Designing a nanobody against the molybdopterin synthase sulfur carrier subunit

The binder covers a patch of strands, flanking loops and a short helical stretch on the molybdopterin synthase sulfur carrier subunit from the Terrabacteria group. This surface mixes arginines, glutamates and hydrophobic side chains, and the starting nanobody meets it mainly through its CDR3 loop.

Target sequence: MATIRIPTPMRRYTNGERLITVTAGTLAAAIADLDRRFPGVRERLLDGEGQLHRFVSVFVGEEDVRLLQGLETPVDEQTEISIIPAMAGGGH

Starting nanobody: DVQLVESGGGLVQAGGSLRVSCAASGRLSDILAFGWFRQAPGKEREFVAAITWSGGTTYYADSVKGRFTISRDSAKNTVYLQMNSLKPEDTAVYYCAAADTPNPRLLYLPGAYDYWGQGTQVTVSS

Folding the sequences together gives this model.
Amino acid sequence: MATIRIPTPMRRYTNGERLITVTAGTLAAAIADLDRRFPGVRERLLDGEGQLHRFVSVFVGEEDVRLLQGLETPVDEQTEISIIPAMAGGGH
Amino acid sequence: DVQLVESGGGLVQAGGSLRVSCAASGRLSDILAFGWFRQAPGKEREFVAAITWSGGTTYYADSVKGRFTISRDSAKNTVYLQMNSLKPEDTAVYYCAAADTPNPRLLYLPGAYDYWGQGTQVTVSS
């Protein structure tokens, strides 16, 4: 099982949980597992064409998956997945 | 919830020094790192420095290395940015931010920080 870190703006979709354990394998499988447990979360991460939203970055460990295999990036049990929203709605 | 309040900004001559502070309060148990960002008019908010809460490991943008020092006082829940050898290019609003991750690749990204202060203005005159 891998761990996904949920950013604050998305925690309303995970019942307030910050860290979620998910199926190891690929990033795609981890997102599918997350959405199965928390319906609706997939649409916050993927666009209508099944690709990561341009305003969302996902890190597997220390690497942005766009520099790796994208949704096919391998994820193992020692890996922390971090969801990083772009600075949408920053206060001033 | 977490509140961050910056202070210590002001006007300073080029070559001078200034220290800005960030007081943190509220529910701090999940906070694992603090960062300083800055935003000049017409520019994107940019990373300046970060410090992990446990261990006190520091990270700096190349543009400020050797001139700026981030530090913390854990008893006061306060983070500092000591700015030396200031240049007009350092003029910006300086923001304190807090994150629930110590991952060094994430700490330079604004999106990794869940909590932000209102900012303090630093103006460096030539």

Numbering is sequential along each chain, and every replacement is in the binder. All structures and outcomes here are computed, and none is measured in an experiment.

1. Gly111 in CDR3 lies lightly against the target's Ile84, Pro85 and Met87. Following G111T, how does the binder compare with the starting design? Prediction: It binds far worse, and no reliable pose emerges. A branched side chain may not fit here, or the loop may need glycine's backbone freedom.

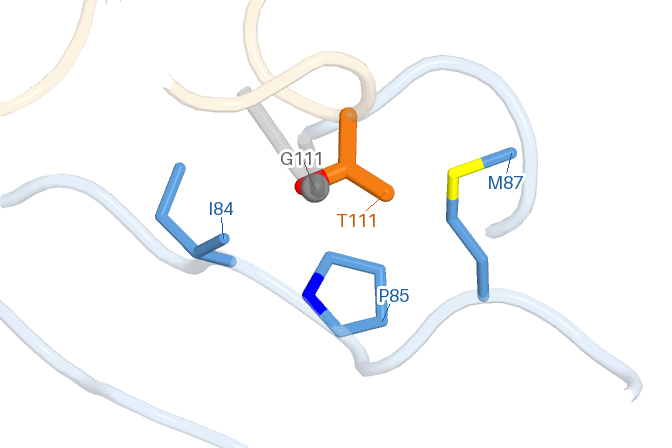
G111T beside the target's Ile84, Pro85 and Met87, with the old residue gray, the new one orange and target residues blue. Throughout, dashed lines are the polar contacts of just the one model drawn; only those that persist from model to model count as bonds in the text.

2. In CDR3, Asn103 hydrogen-bonds to the backbone of the target's Gly61, and both it and Pro104 rest against Glu62. Is it true that N103Y/P104N would impair recognition? Prediction: No, recognition improves, and this variant becomes the current lead. The pose shifts, with Tyr103 meeting the target's Arg5, Ser82 and Ile84 and hydrogen-bonding to the Ile83 backbone, while Asn104 grazes Arg5. The binder's Asp100 trades salt bridges to Arg5 and Arg18 for hydrogen bonds. Tyrosine's broader surface may help, though the replacements act together.

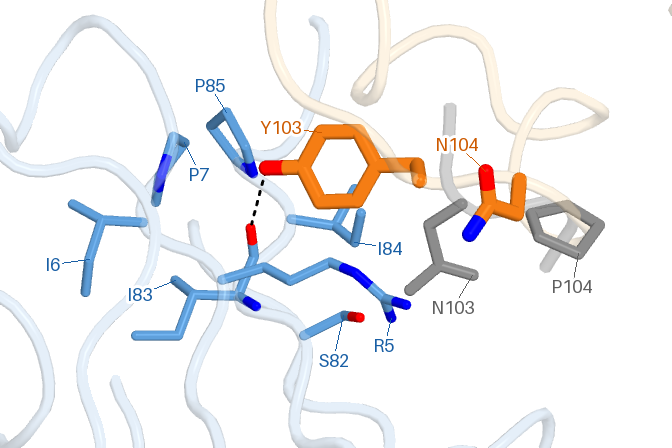
N103Y/P104N near the target's Arg5, Ser82, Ile83 and Ile84, with the old binder laid onto the new pose.

3. Asp30 in CDR1 brushes the target's Arg18. In CDR3, Asp100 forms a salt bridge with Arg11 and hydrogen bonds with Thr8, Arg11 and Arg18, while Tyr115 makes no lasting contact. Does D30W/D100E/Y115S hold on more tightly? Prediction: Seemingly yes, and all these replacements carry forward. In another shifted pose, Trp30 lies against Arg18, Glu100 forms salt bridges with Arg5, Arg11 and Arg18, and Ser115 stays clear. The binder's Pro102 now meets Glu80, and Tyr103 moves to Gly61 and Glu62. Glutamate's reach and tryptophan's flat face plausibly suit the arginines, but their contributions cannot be separated.

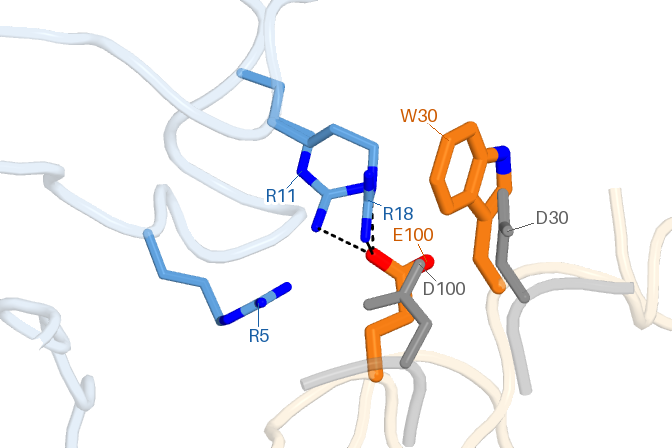
D30W and D100E with the target's Arg5, Arg11 and Arg18, the old binder laid onto the new pose.

4. In CDR3, Thr101 grazes the target's Arg5, Leu106 rests on Phe59, and Leu109 covers Phe59 and Ile84. How does T101S/L106V/L109K compare with the current lead? Prediction: It binds much worse, with no dependable pose. Shortening one leucine and putting a charge in place of the other probably spoils the hydrophobic contact.

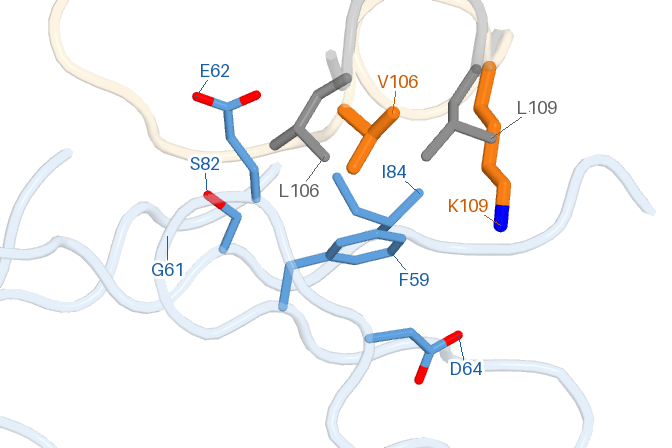
L106V and L109K near the target's Phe59 and Ile84, with the variant laid onto the earlier pose.

5. The binder's Glu100 pairs with the target's arginines, and Ala112 in CDR3 skims Ile84. Tyr103 lies against Gly61, Glu62 and Glu80, hydrogen-bonding to the Glu80 backbone. Would E100G/Y103F/A112S impair recognition? Prediction: Yes, severely. Gly100 offers only a backbone hydrogen bond to Arg5, Phe103 keeps the packing without the hydrogen bond, and Ser112 still skims Ile84. The missing carboxylate and hydroxyl are both plausible causes.

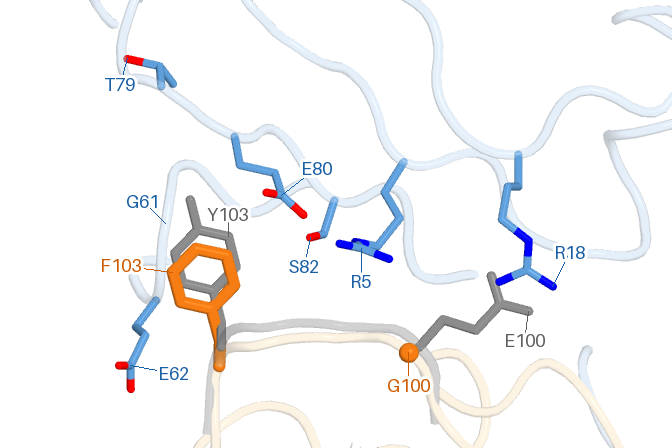
E100G and Y103F near the target's Arg5, Arg18, Gly61, Glu62 and Glu80.

6. The binder's Glu100 engages Arg5, Arg11 and Arg18, and its Leu109 sits on Phe59 and Ile84. Does E100I/L109S grip the target more tightly? Prediction: Seemingly not; its grip loosens sharply and no convincing pose is found. Isoleucine cannot pair with arginine, and serine offers little to a hydrophobic patch, so either could be responsible.

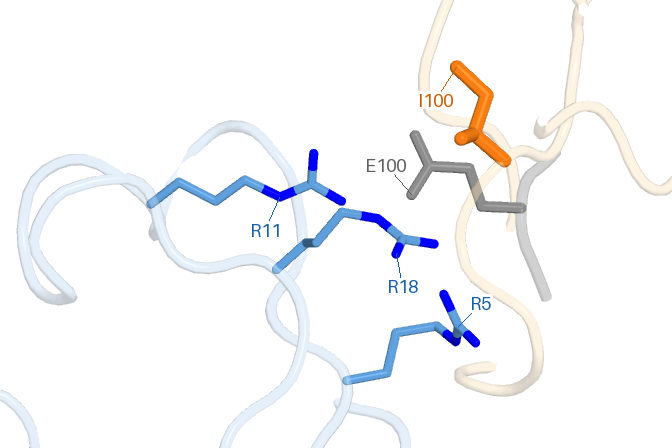
E100I near the target's Arg5, Arg11 and Arg18, with the variant laid onto the earlier pose.

7. Thr52 in CDR2 has no persistent contact with the target. Following T52K, how does the binder fare? Prediction: It binds better and becomes the current lead. Lys52 makes no lasting contact either, and the salt bridges from the binder's Glu100 to Arg5 and Arg105 to Glu62 disappear. The contacts do not explain the gain.

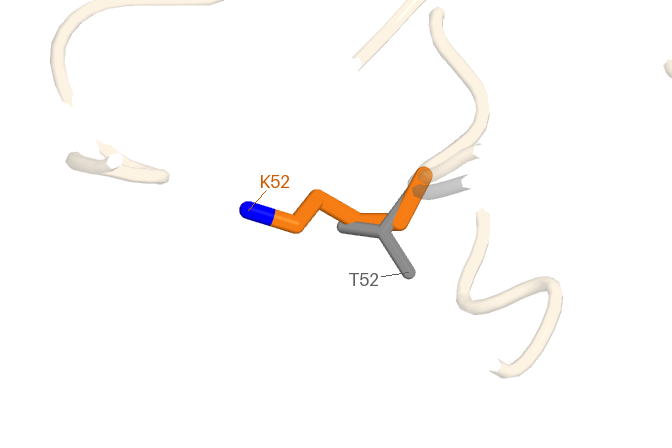
T52K, with no target residue close enough to be drawn.

8. The binder's Thr101 only brushes the target's Arg5. Is it true that T101I would harm recognition? Prediction: True, and greatly. Ile101 presses more fully on Arg5, and the binder's Arg105 regains its salt bridge to Glu62. However, Pro102 leaves Glu80, and Tyr103 hydrogen-bonds to that residue's side chain instead of its backbone. The extra bulk may nudge the loop out of place.

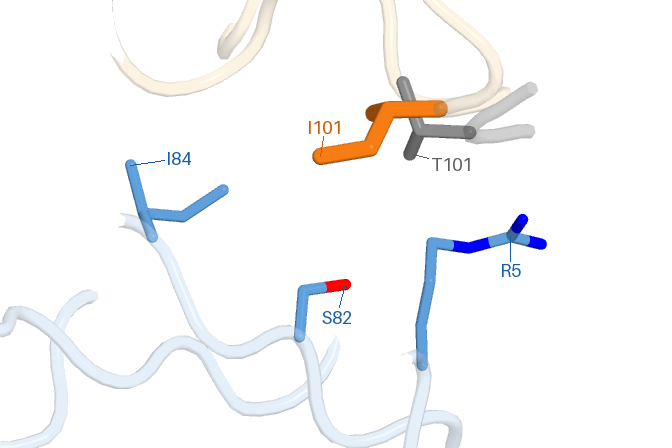
T101I beside the target's Arg5, Ser82 and Ile84.

9. In CDR3, Glu100 forms salt bridges with the target's Arg11 and Arg18, Thr101 grazes Arg5, and Asp114 pairs with Arg11. Does E100Q/T101W/D114Q hold on more tightly? Prediction: Seemingly not; it is far weaker and lacks a reliable pose. Glutamines cannot supply the negative charge that arginines attract, and tryptophan may crowd position 101.

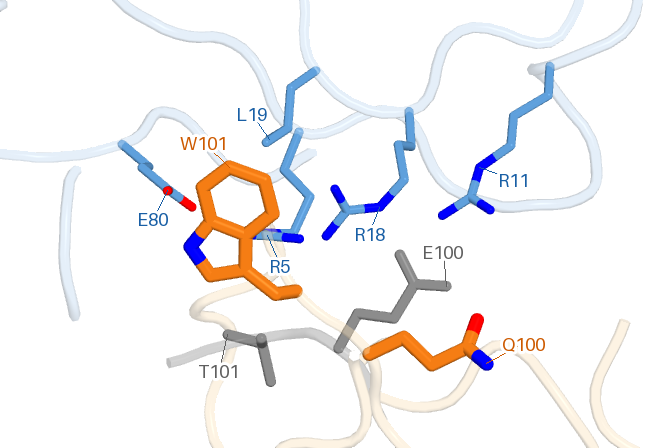
E100Q and T101W near the target's Arg5, Arg11 and Arg18, with the variant laid onto the earlier pose.

10. The binder's Trp30 lies on Arg18, Leu106 on Phe59, and Gly111 close to Ile84, Pro85 and Met87. How does W30Y/L106Y/G111I compare with the current lead? Prediction: It binds far worse, without a trustworthy pose. A branched residue at 111 is again suspect, as with G111T, though the tyrosines may contribute.

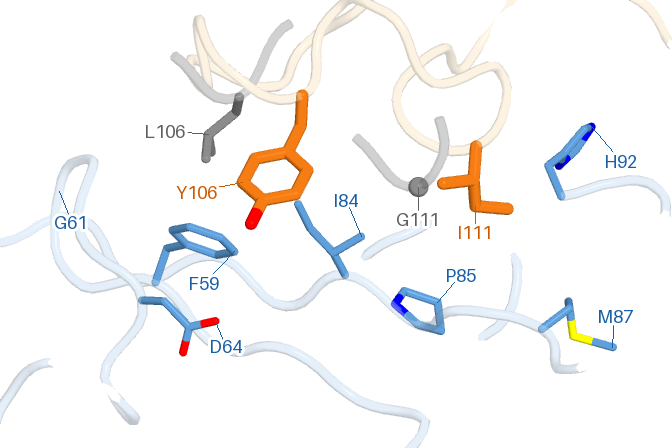
L106Y and G111I near the target's Phe59, Ile84, Pro85 and Met87.

11. The binder's Pro102 rests on Glu80, Tyr103 hydrogen-bonds to that residue's backbone, and Leu109 covers Phe59 and Ile84. Would P102Y/Y103F/L109G impair recognition? Prediction: Yes, heavily, and no pose is well supported. Losing proline's rigidity, tyrosine's hydroxyl and leucine's hydrophobic surface may weaken several footholds at once.

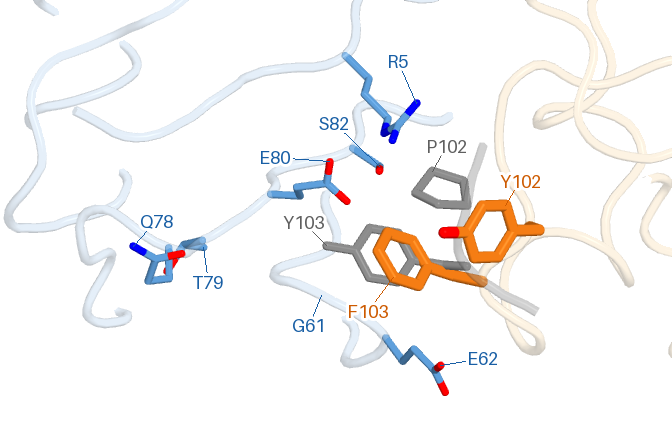
P102Y and Y103F near the target's Arg5, Gly61, Glu62 and Glu80.

12. The binder's Tyr103 spans Gly61, Glu62 and Glu80, while Asn104 skims Glu62. Does Y103N/N104P, which restores the starting pair, grip more tightly? Prediction: Seemingly not; its grip is much looser. Asn103 hydrogen-bonds to the Gly61 backbone and Pro104 skims Glu62, but neither position 102 nor 103 holds Glu80 any longer. Asparagine is probably too small to span these target loops.

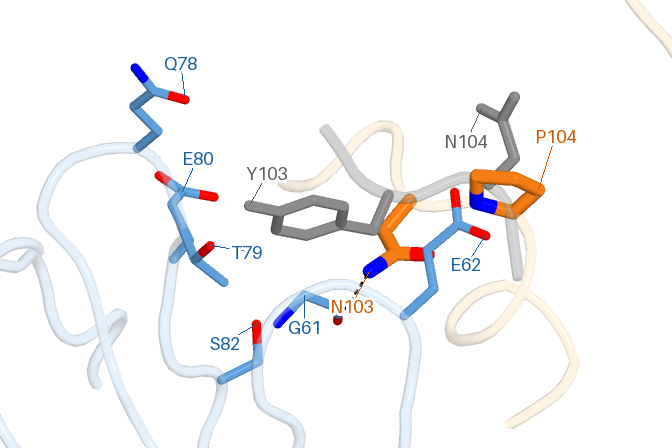
Y103N/N104P near the target's Gly61, Glu62 and Glu80.

13. The binder's Tyr103 sits between the target's acidic Glu62 and Glu80. Following Y103R, how does binding compare? Prediction: It is far worse. Arg103 still meets Gly61 and Glu62 and gains a salt bridge to Glu80, but the backbone hydrogen bond is gone. A flexible charged chain apparently cannot substitute for the rigid ring and its hydroxyl.

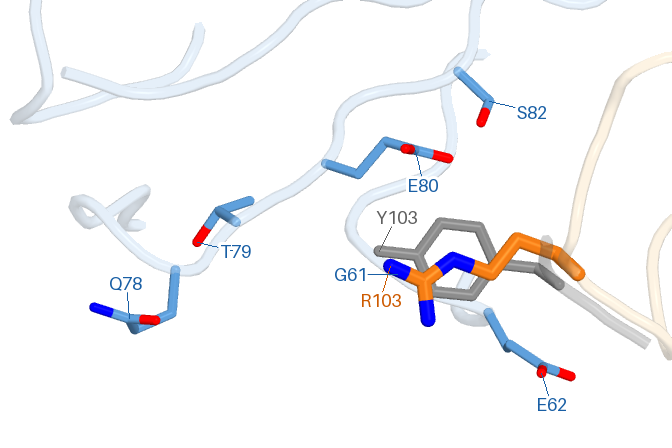
Y103R beside the target's Gly61, Glu62 and Glu80.

14. The binder's Pro102 nestles against the target's Glu80. Is it true that P102Y alone would impair recognition? Prediction: True, by a wide margin. Tyr102 only grazes Glu80, although the binder's Asn104 gains a backbone hydrogen bond to Glu62. Proline likely supplies both a close fit and a useful bend in the loop.

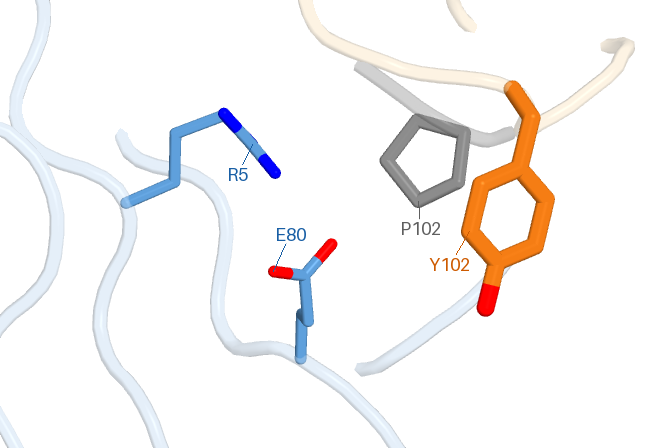
P102Y near the target's Arg5 and Glu80.

15. In CDR3, Pro110 lies on the target's Met87 and Ala112 brushes Ile84. Does P110R/A112S hold on more tightly? Prediction: Seemingly not; the hold weakens greatly. Arg110 meets Ala88 instead, Ser112 still brushes Ile84, and the binder's Pro102 loses Glu80. Proline's nonpolar ring probably suits methionine better, though A112S may share the responsibility.

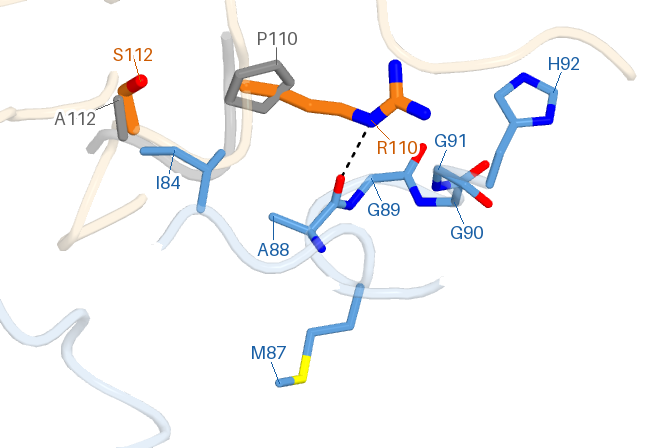
P110R/A112S near the target's Ile84, Met87 and Ala88.

16. The binder's Trp30 covers Arg18, Pro102 meets Glu80, and Asn104 grazes Glu62. How does W30D/P102G/N104R compare with the current lead? Prediction: It binds much worse, and no credible pose appears. The new charges look complementary to the target, but may not make up for a lost aromatic face and a floppier loop.

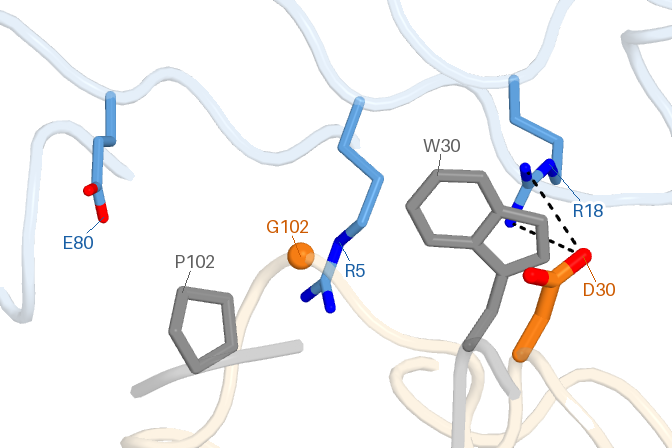
W30D and P102G near the target's Arg5, Arg18 and Glu80.

17. The binder's Tyr103 touches Gly61 and Glu62 and hydrogen-bonds to the Glu80 backbone. Would Y103N alone impair recognition? Prediction: Yes, drastically, leaving no reliable pose. With Asn104 unchanged, the loss traces to position 103, which suggests that the current lead depends on tyrosine's size and reach.

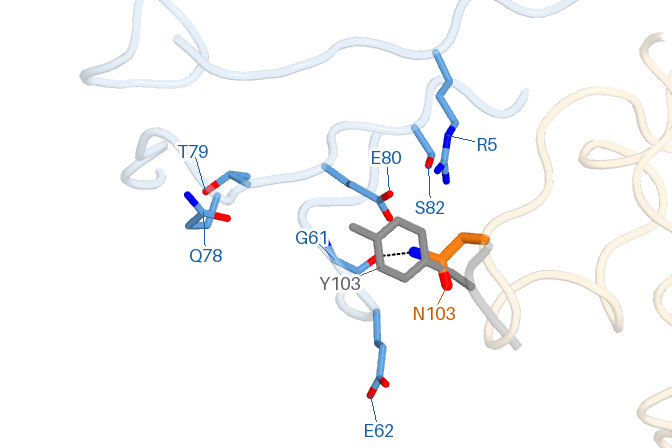
Y103N near the target's Gly61, Glu62 and Glu80.

18. The binder's Asn104 skims Glu62, and its Asp114 forms a salt bridge with Arg11. Does N104R/D114Y grip more tightly? Prediction: Seemingly not; its grip slackens greatly. Arg104 makes a backbone hydrogen bond to Glu62, while Tyr114 merely brushes Thr8. The binder's prolines also lose Glu80 and Met87, and Tyr103 lets go of the Glu80 backbone. Removing the charge opposite Arg11 may unsettle the loop, though that change is not isolated.

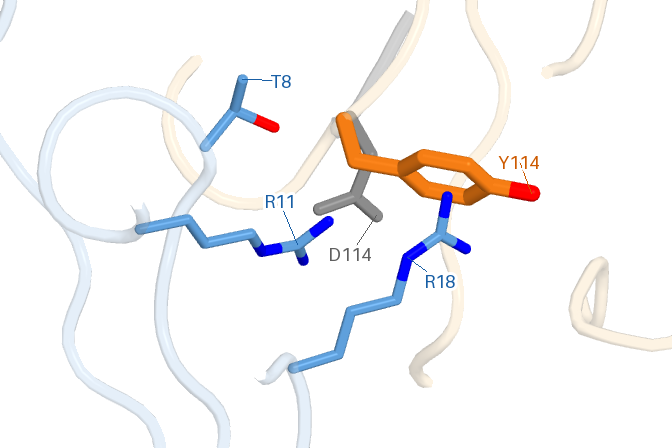
D114Y near the target's Thr8, Arg11 and Arg18.

19. The binder's Glu100 pairs with Arg11 and Arg18, and Leu106 rests on Phe59. Following E100D/L106Q, how does the binder compare? Prediction: It binds far worse. Asp100 pairs with Arg5 and Arg18 but misses Arg11, and Gln106 leaves Phe59 to hydrogen-bond with Ser82 and touch Ile84. Pro102 and Tyr103 lose their original holds on Glu80. The shorter acid, the polar substitute for leucine, or both may be the cause.

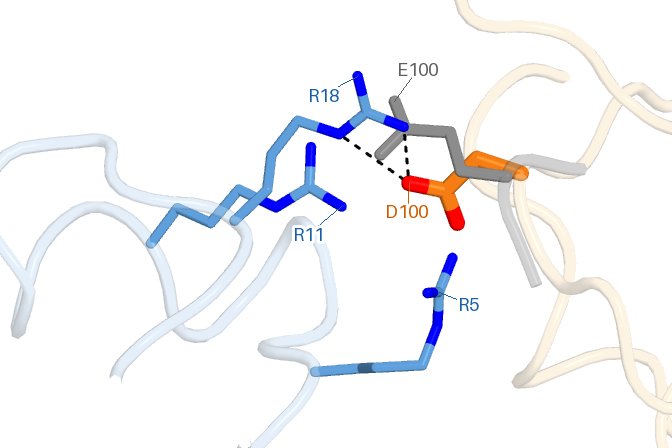
E100D near the target's Arg5, Arg11 and Arg18.

The best design overall is variant 7, which carries D30W/T52K/D100E/N103Y/P104N/Y115S. It has a confidently modelled interface and is predicted to bind far better than the starting nanobody.

Final sequence: DVQLVESGGGLVQAGGSLRVSCAASGRLSWILAFGWFRQAPGKEREFVAAIKWSGGTTYYADSVKGRFTISRDSAKNTVYLQMNSLKPEDTAVYYCAAAETPYNRLLYLPGAYDSWGQGTQVTVSS

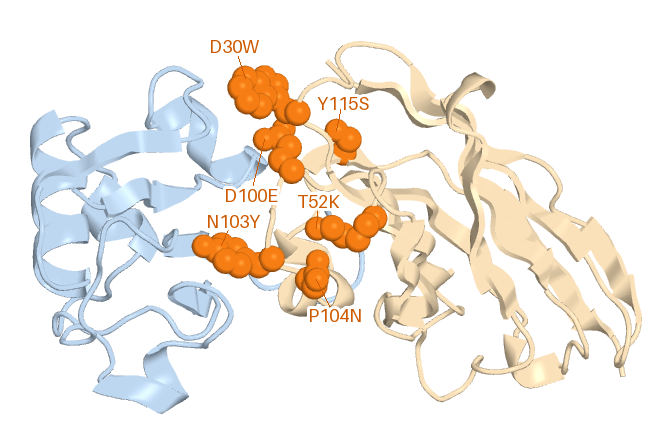
The final complex, with the target pale blue, the binder pale orange and the side chains that differ from the start as orange spheres.

The predictions favor a binder that matches each part of this mixed surface, mostly through CDR3. Opposite the target's Arg11 and Arg18 they favor acids, Glu100 and Asp114, with the aromatic Trp30 against Arg18. The target's Phe59, Ile84 and Met87 suit the nonpolar Leu106, Leu109 and Pro110. These preferences come from combined replacements, so each is tentative. At the acidic loops, single replacements support Pro102 against Glu80 and Tyr103 reaching its backbone, while the binder's Arg105, never varied, pairs with Glu63. Lys52 is also favored, for no evident reason.

The predictions argue against adding bulk at binder positions 101 and 111, replacing the prolines or Tyr103, neutralizing the acids, or making the leucines polar. A new salt bridge or fuller contact is not enough by itself, since several variants gain one and are still predicted to bind far worse.